# Design review of a nanobody against a Sphingomonas DUF6894 protein

The starting design was a 123-residue nanobody (VHH), modelled lying along a strand of a DUF6894 domain-containing protein from Sphingomonas, with its CDR3 reaching a nearby helix. All structures and outcomes described here came from computation, and none was measured by experiment.

Target sequence: MPRFDIHIDDGELTGSGVGCTFPDMDAAVAATVHAASLKAEERALCGHRAQRLVCEVLEHGTKNRRHFDVVLRASIP

Starting design: QVQLVESGGGLVQAGGSLRLSCAASESLLSFADVGWFRQAPGPEREFVATINIASDFVYYRNSVKGRFTISRDNAKNTVYLQMNNMKPEDTAVYYCAAARRPAIGYAELYDYWGQGTQVTVSS

Structure prediction before any mutation:
């Protein structure tokens, strides 16, 4: 299976996974979105109502990469 | 009776490097997260870096990302913090901490703490 590097930056902390194994890039991106969403939920419970997590996924041995944001916004009346 | 023993602290010139070690009295595999916090005079204890033992996923405080590297050696039950390009603001007592559940940068979720080791960066 191909290996990937994953980075998630919430503005204060950067999480990184080096050499993570996934079937393909789409699976690696989906896992990264999931991890970023869980981190965003935790931060929201601590009072952060608008968040932008900058994510990057790089496939080893190729030039394939994805750079994207996971954004959480809560509108509370 | 978990014991965490830090070593490697000391005095270093700005731009220099130090490597901290945290030796655990039991297998690292019994922990979810092992990491480093620091405390300077005045401010609260702040998160520096943590590693998830099962996955090797690491988290860094952004002010140290690219300068500090956390790693582990399961055979020696030891976690390391390599600190490069050190700055005076890195001066603090550095604490090793371990948790049996995911804790990331939340100090209150760490169950075991070392005694701390002083790191001083002179200009």

Residues are numbered sequentially along each chain, without an antibody numbering scheme. The binder's Val58, Tyr60 and Asn62 formed backbone-to-backbone hydrogen bonds with target Ser16, Thr14 and Glu12, respectively, and Asn62 also bonded to target Asp9, Gly11 and Thr14. In CDR2, Phe57 lay over target Ile6, Gly15, Ser16 and Gly17, while Tyr59 covered target Thr14, Gly15 and Lys39. Framework residues Phe47 and Lys65 rested against target Leu13 and Thr14, respectively. In CDR3, Tyr106 met the target's helix at Glu42 and Cys46. Each trial was built on the best design so far, the incumbent, and compared with it.

1. When introduced into this binder, F57Y/Y59N was predicted to impair binding. The changes added a hydroxyl to the ring over target Gly15 to Gly17 and replaced the neighbouring ring with a short amide. The variant could not be placed reliably on the target, so its contacts were unknown, and neither change could be blamed separately. The starting design remained the incumbent.

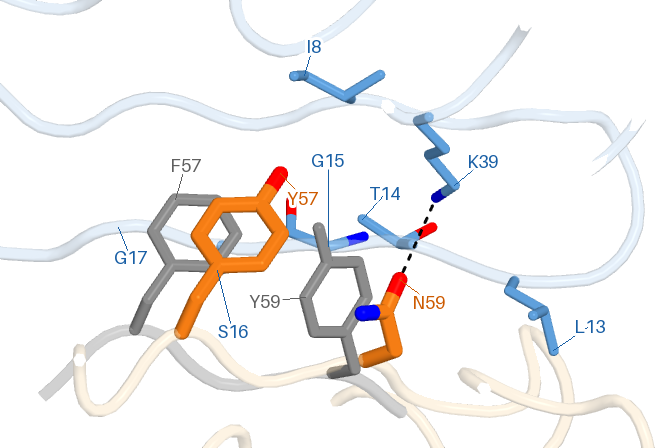
F57Y/Y59N, with old side chains in gray, new ones in orange and target residues in blue, including Leu13 to Gly17 and Lys39. Throughout, dashed lines are the polar contacts of just the one model drawn; the text follows the consensus of the predictions, so the two can differ.

2. The binder bearing F57H was predicted to engage the target less tightly than the incumbent, and was set aside. No dependable pose emerged. Histidine is smaller and more polar than phenylalanine, and was plausibly a poorer cover for target Ile6 and the flat surface at Gly15 and Gly17.

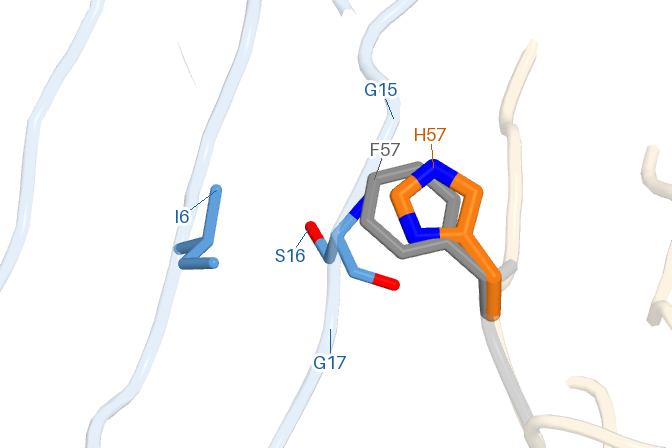
F57H laid onto the incumbent's pose, beside target Ile6, Gly15, Ser16 and Gly17.

3. With F57T/V58I, modelled binding dropped, and neither change was kept. The variant's placement was uncertain. Threonine probably could not span the stretch of strand that binder Phe57 had covered, although the extra bulk at binder position 58, next to target Ser16, may also have mattered.

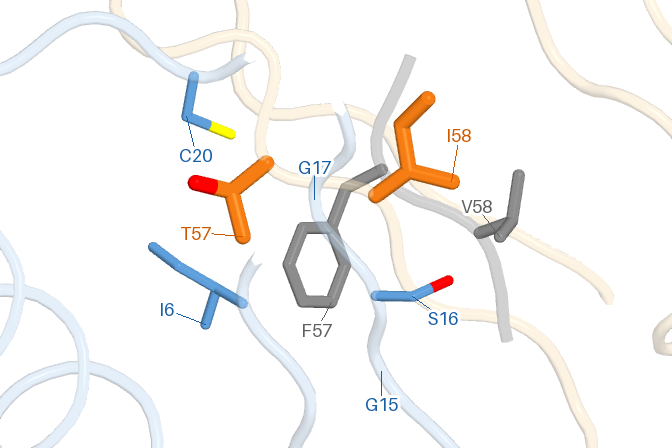
F57T/V58I with target Ile6, Gly15 to Gly17 and Cys20.

4. Introduced alone, F57Y was computed to weaken binding, and the incumbent stood. A single added hydroxyl was enough to leave the binder without a trustworthy pose. One possible reason was that the ring's tip sat in nonpolar surroundings near target Ile6, where a hydroxyl would shed water without finding a hydrogen-bond partner.

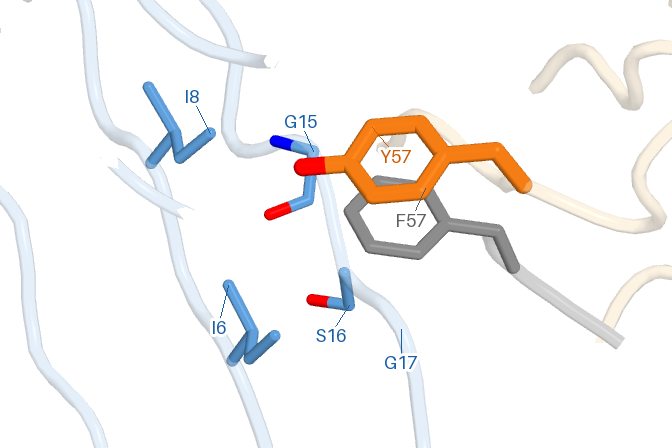
F57Y with target Ile6, Ile8 and Gly15 to Gly17.

5. The binder carrying F57N/Y106Q was expected to hold the target less tightly than the incumbent, and was not retained. Amides replaced two aromatic rings, one on the target's strand and one against its Glu42 and Cys46. Lost packing at either site could have been responsible, but there was no reliable pose to examine.

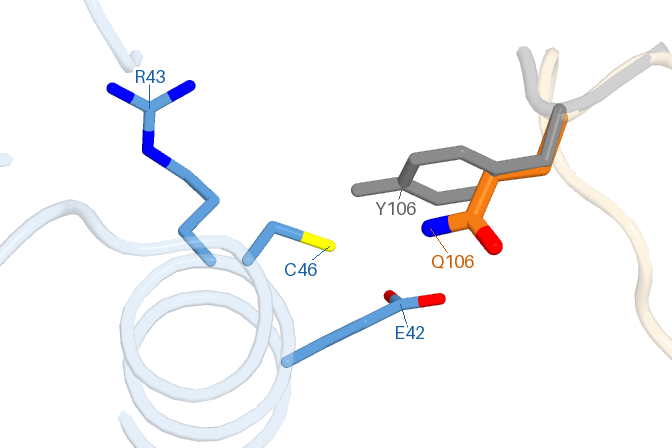
Y106Q, with the variant laid onto the incumbent's pose, beside target Glu42, Arg43 and Cys46.

6. With G105D, predicted binding rose sharply. The binder's Gly105 had made no consistent contact, whereas Asp105 formed salt bridges with target Lys39 and Arg43 and rested against target Leu13. Binder Tyr59 also gained contact with that leucine. The likely source of the gain was a carboxylate placed within reach of two positive side chains. This variant became the incumbent.

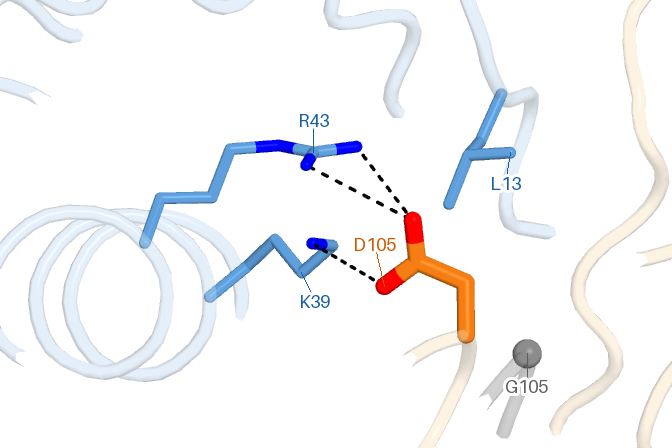
G105D with target Leu13, Lys39 and Arg43.

7. When introduced into the new incumbent, F57Y/Y106F was predicted to impair binding severely, and was discarded. Binder Tyr106 had been touching target Glu42, Arg43 and Cys46 and hydrogen bonding to Arg43, a bond that losing the hydroxyl could have broken. However, F57Y had already been unfavorable alone, and the variant's position was too uncertain to show what either ring did.

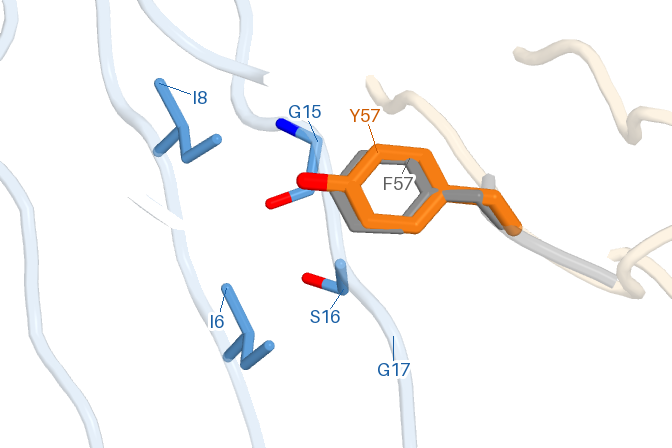
F57Y with target Ile6, Ile8, Gly15, Ser16 and Gly17.

8. The binder bearing Y59W/I104D was modelled as engaging the target more tightly than the incumbent. Its Trp59 kept the tyrosine's contacts with target Leu13, Thr14 and Gly15 and also reached Ile8 and Lys39, so the larger ring spanned strand and helix. Binder Asp104 replaced the isoleucine's packing against target Lys39 with a salt bridge, but sat near the like charge of target Glu42, which binder Tyr106 no longer leaned on. Both changes were carried forward, though this trial could not divide the credit.

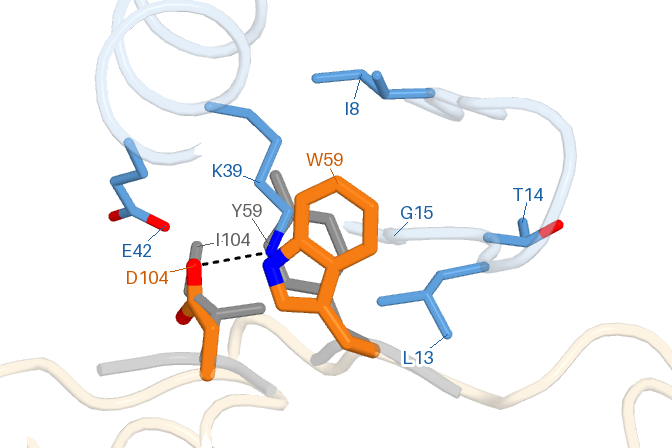
Y59W/I104D with target Ile8, Leu13 to Gly15, Lys39 and Glu42.

9. With the reversion D104I, computed binding held about steady. Binder Ile104 again lay against target Lys39, and both the salt bridge and the like-charge contact with target Glu42 disappeared, as did the hydrogen bond from binder Tyr106 to target Arg43. The aspartate's benefits and costs appeared roughly to cancel, which pointed to Y59W as the main source of the preceding gain. The incumbent kept Asp104.

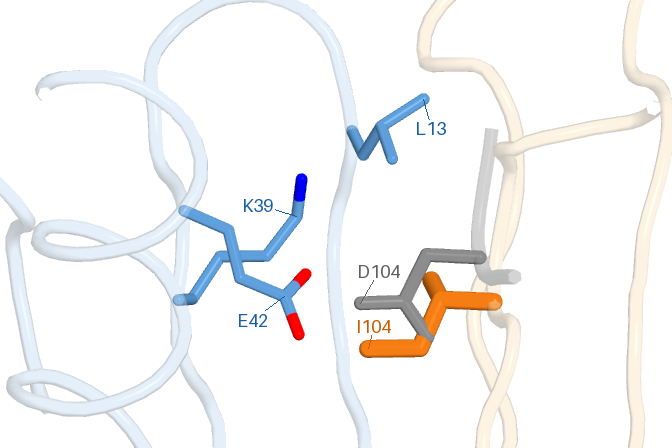
D104I with target Leu13, Lys39 and Glu42.

10. Introducing D33N/W59Y was predicted to weaken binding, and the pair was dropped. Binder position 33, in CDR1, had no lasting contact with the target before or after. At binder position 59, tyrosine still covered target Leu13 to Gly15 but lost Ile8 and Lys39. That supported the value of the larger ring, without excluding an indirect effect of D33N.

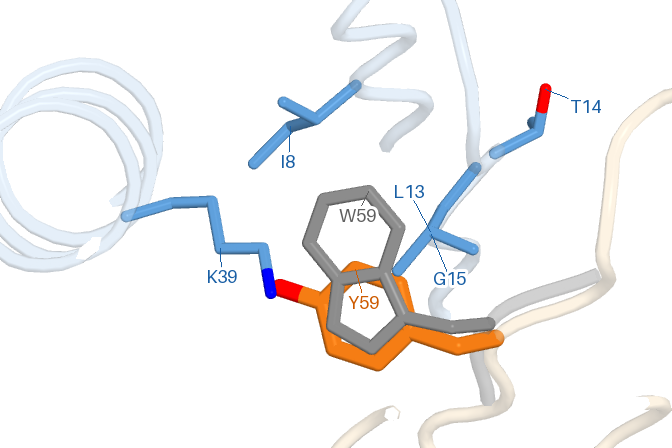
W59Y with target Ile8, Leu13 to Gly15 and Lys39.

11. The binder carrying W59Y/Y106L was expected to engage the target far less tightly than the incumbent, which stayed in place. Binder Tyr59 lacked the tryptophan's contacts with target Ile8 and Leu13, while binder Leu106 only grazed target Cys46 and made no hydrogen bond to Arg43. The loss exceeded that in trial 10, suggesting that the tyrosine on the helix mattered too, although Y106L was not tested alone.

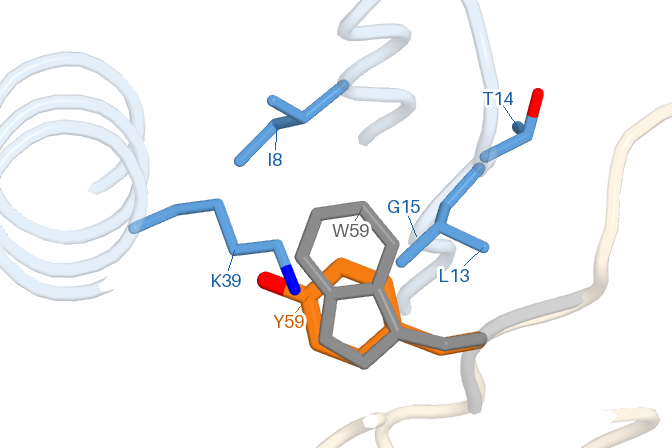
W59Y beside target Ile8, Leu13, Thr14, Gly15 and Lys39.

12. With F57L/D105Y, modelled binding fell steeply, and neither change was adopted. No convincing placement was found. Leucine removed the flat ring from target Gly15 to Gly17, and tyrosine removed the charge that had paired with target Lys39 and Arg43. Either loss, or both, could have accounted for the result.

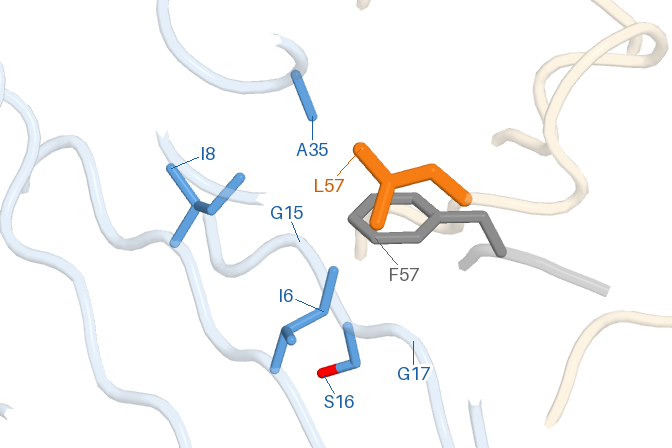
F57L with target Ile6, Ile8, Gly15 to Gly17 and Ala35.

13. On its own, F57V was computed to impair binding greatly, and was rejected. Binder Val57 lost target Gly15 and made only glancing contact with Ser16 and Gly17. A new hydrogen bond from binder Lys65 to target Thr14 did not compensate. Hydrophobicity alone therefore seemed insufficient: glycines leave a strand's backbone exposed, and a broad ring can lie across it where a short, branched side chain cannot.

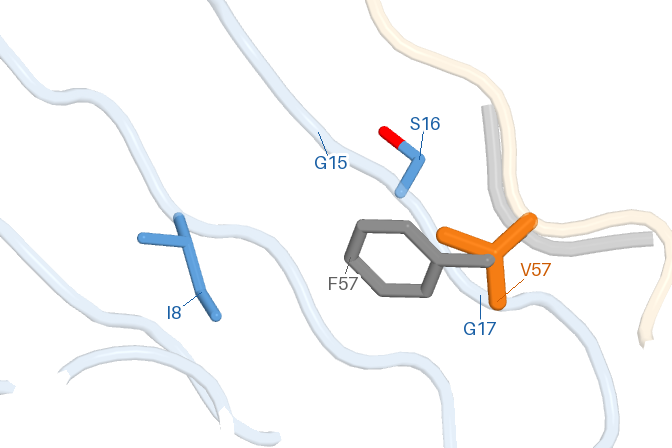
F57V with target Ile8 and Gly15 to Gly17.

14. The binder bearing F57D/W59S was predicted to hold the target much less tightly than the incumbent, and went no further. Its pose could not be established. Both CDR2 rings gave way to small polar side chains, which presumably uncovered much of the target's strand and brought a charge to a patch that had suited a nonpolar ring.

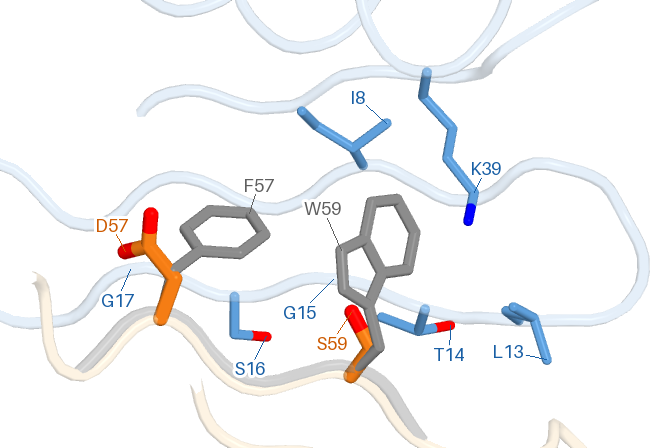
F57D/W59S laid onto the incumbent's pose, beside target Ile8, Leu13 to Gly17 and Lys39.

15. With D104I/E108Q, predicted binding rose. Binder Ile104 gave up the aspartate's salt bridge and lay against target Lys39 and Glu42, and the backbones of binder Ile104 and Asp105 both hydrogen bonded to that glutamate. Binder Phe57 gained contact with target Ile6 and Ile8, while binder Asp105 and Tyr106 lost their bonds to target Arg43. Because D104I alone had been neutral, E108Q appeared to make the difference, at least alongside it. Binder position 108 had no persistent target contact in either form, so the effect was presumably indirect, perhaps through less repulsion between CDR3 and target Glu42. The variant became the incumbent.

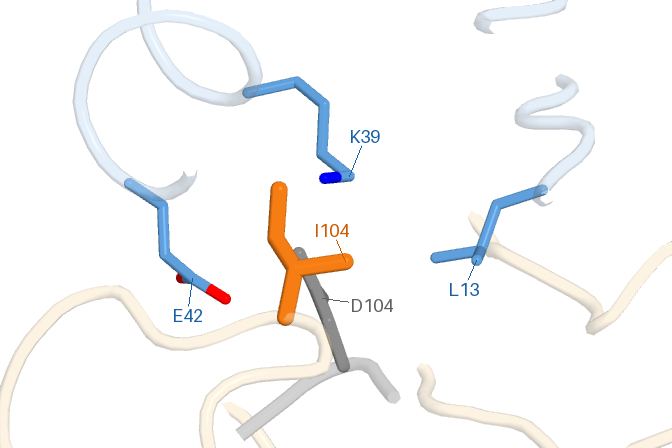
D104I beside target Leu13, Lys39 and Glu42.

16. When introduced into this binder, V58A/L109W was predicted to impair binding, and was not kept. Binder Ala58 preserved the backbone hydrogen bond with target Ser16 but lost the valine's packing there. Binder Trp109 touched target Leu45, whereas the leucine had touched Glu42. Binder Ile104 also lost its backbone bond to target Glu42, and binder Tyr106 lost contact with target Leu45. The bulky ring may have displaced CDR3, but the two changes were not separated.

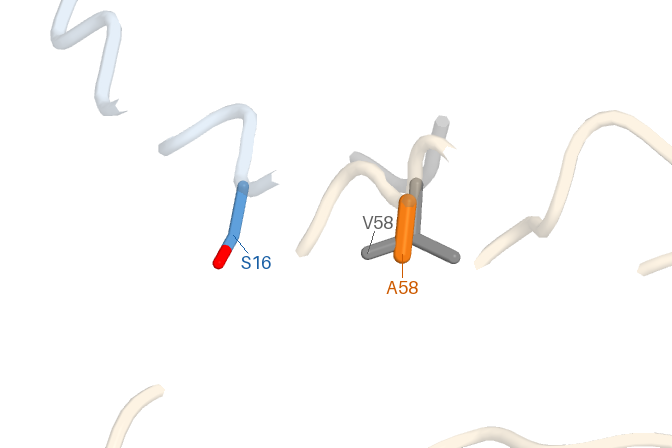
V58A with target Ser16.

The best design overall came from trial 15. It carried Y59W/G105D/E108Q, with position 104 back at its original isoleucine. Its interface was modelled with confidence, and its predicted binding was far better than that of the starting design.

Final design: QVQLVESGGGLVQAGGSLRLSCAASESLLSFADVGWFRQAPGPEREFVATINIASDFVWYRNSVKGRFTISRDNAKNTVYLQMNNMKPEDTAVYYCAAARRPAIDYAQLYDYWGQGTQVTVSS

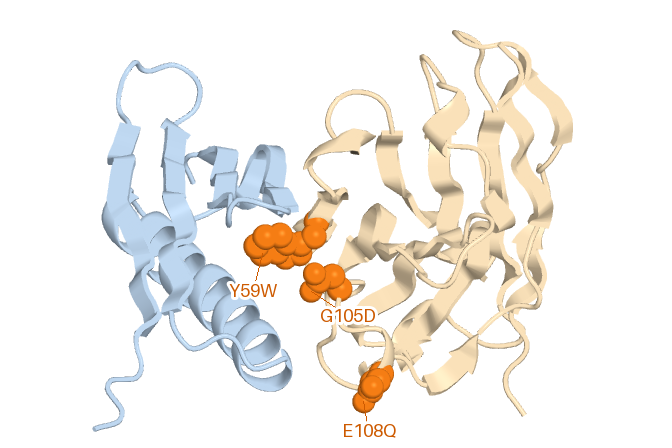
The final complex, with the target in pale blue, the binder in pale orange and the side chains changed by Y59W/G105D/E108Q as orange spheres.

On the target's strand, the predictions favored two broad aromatic side chains: binder Phe57 over target Ile6, Ile8 and Gly15 to Gly17, and binder Trp59 reaching from target Ile8 and Leu13 across to Lys39. The backbone pairing through binder Val58, Tyr60 and Asn62 persisted in the final design, together with the other hydrogen bonds of Asn62, although positions 60 and 62 were never varied.

On the helix, the predictions favored an aspartate at binder position 105 to pair with target Lys39, and a tyrosine at 106 against target Glu42, Leu45 and Cys46. Further negative charge in this part of CDR3 brought no evident benefit, and the best combination had a nonpolar Ile104 and a neutral Gln108. Above all, the predictions argued against replacing binder Phe57, since every variant that did so fared worse, even with tyrosine. Shrinking binder Trp59 or Tyr106, or pairing a smaller residue at 58 with a bulkier one at 109, was also disfavored, though those losses were seen only in combined changes.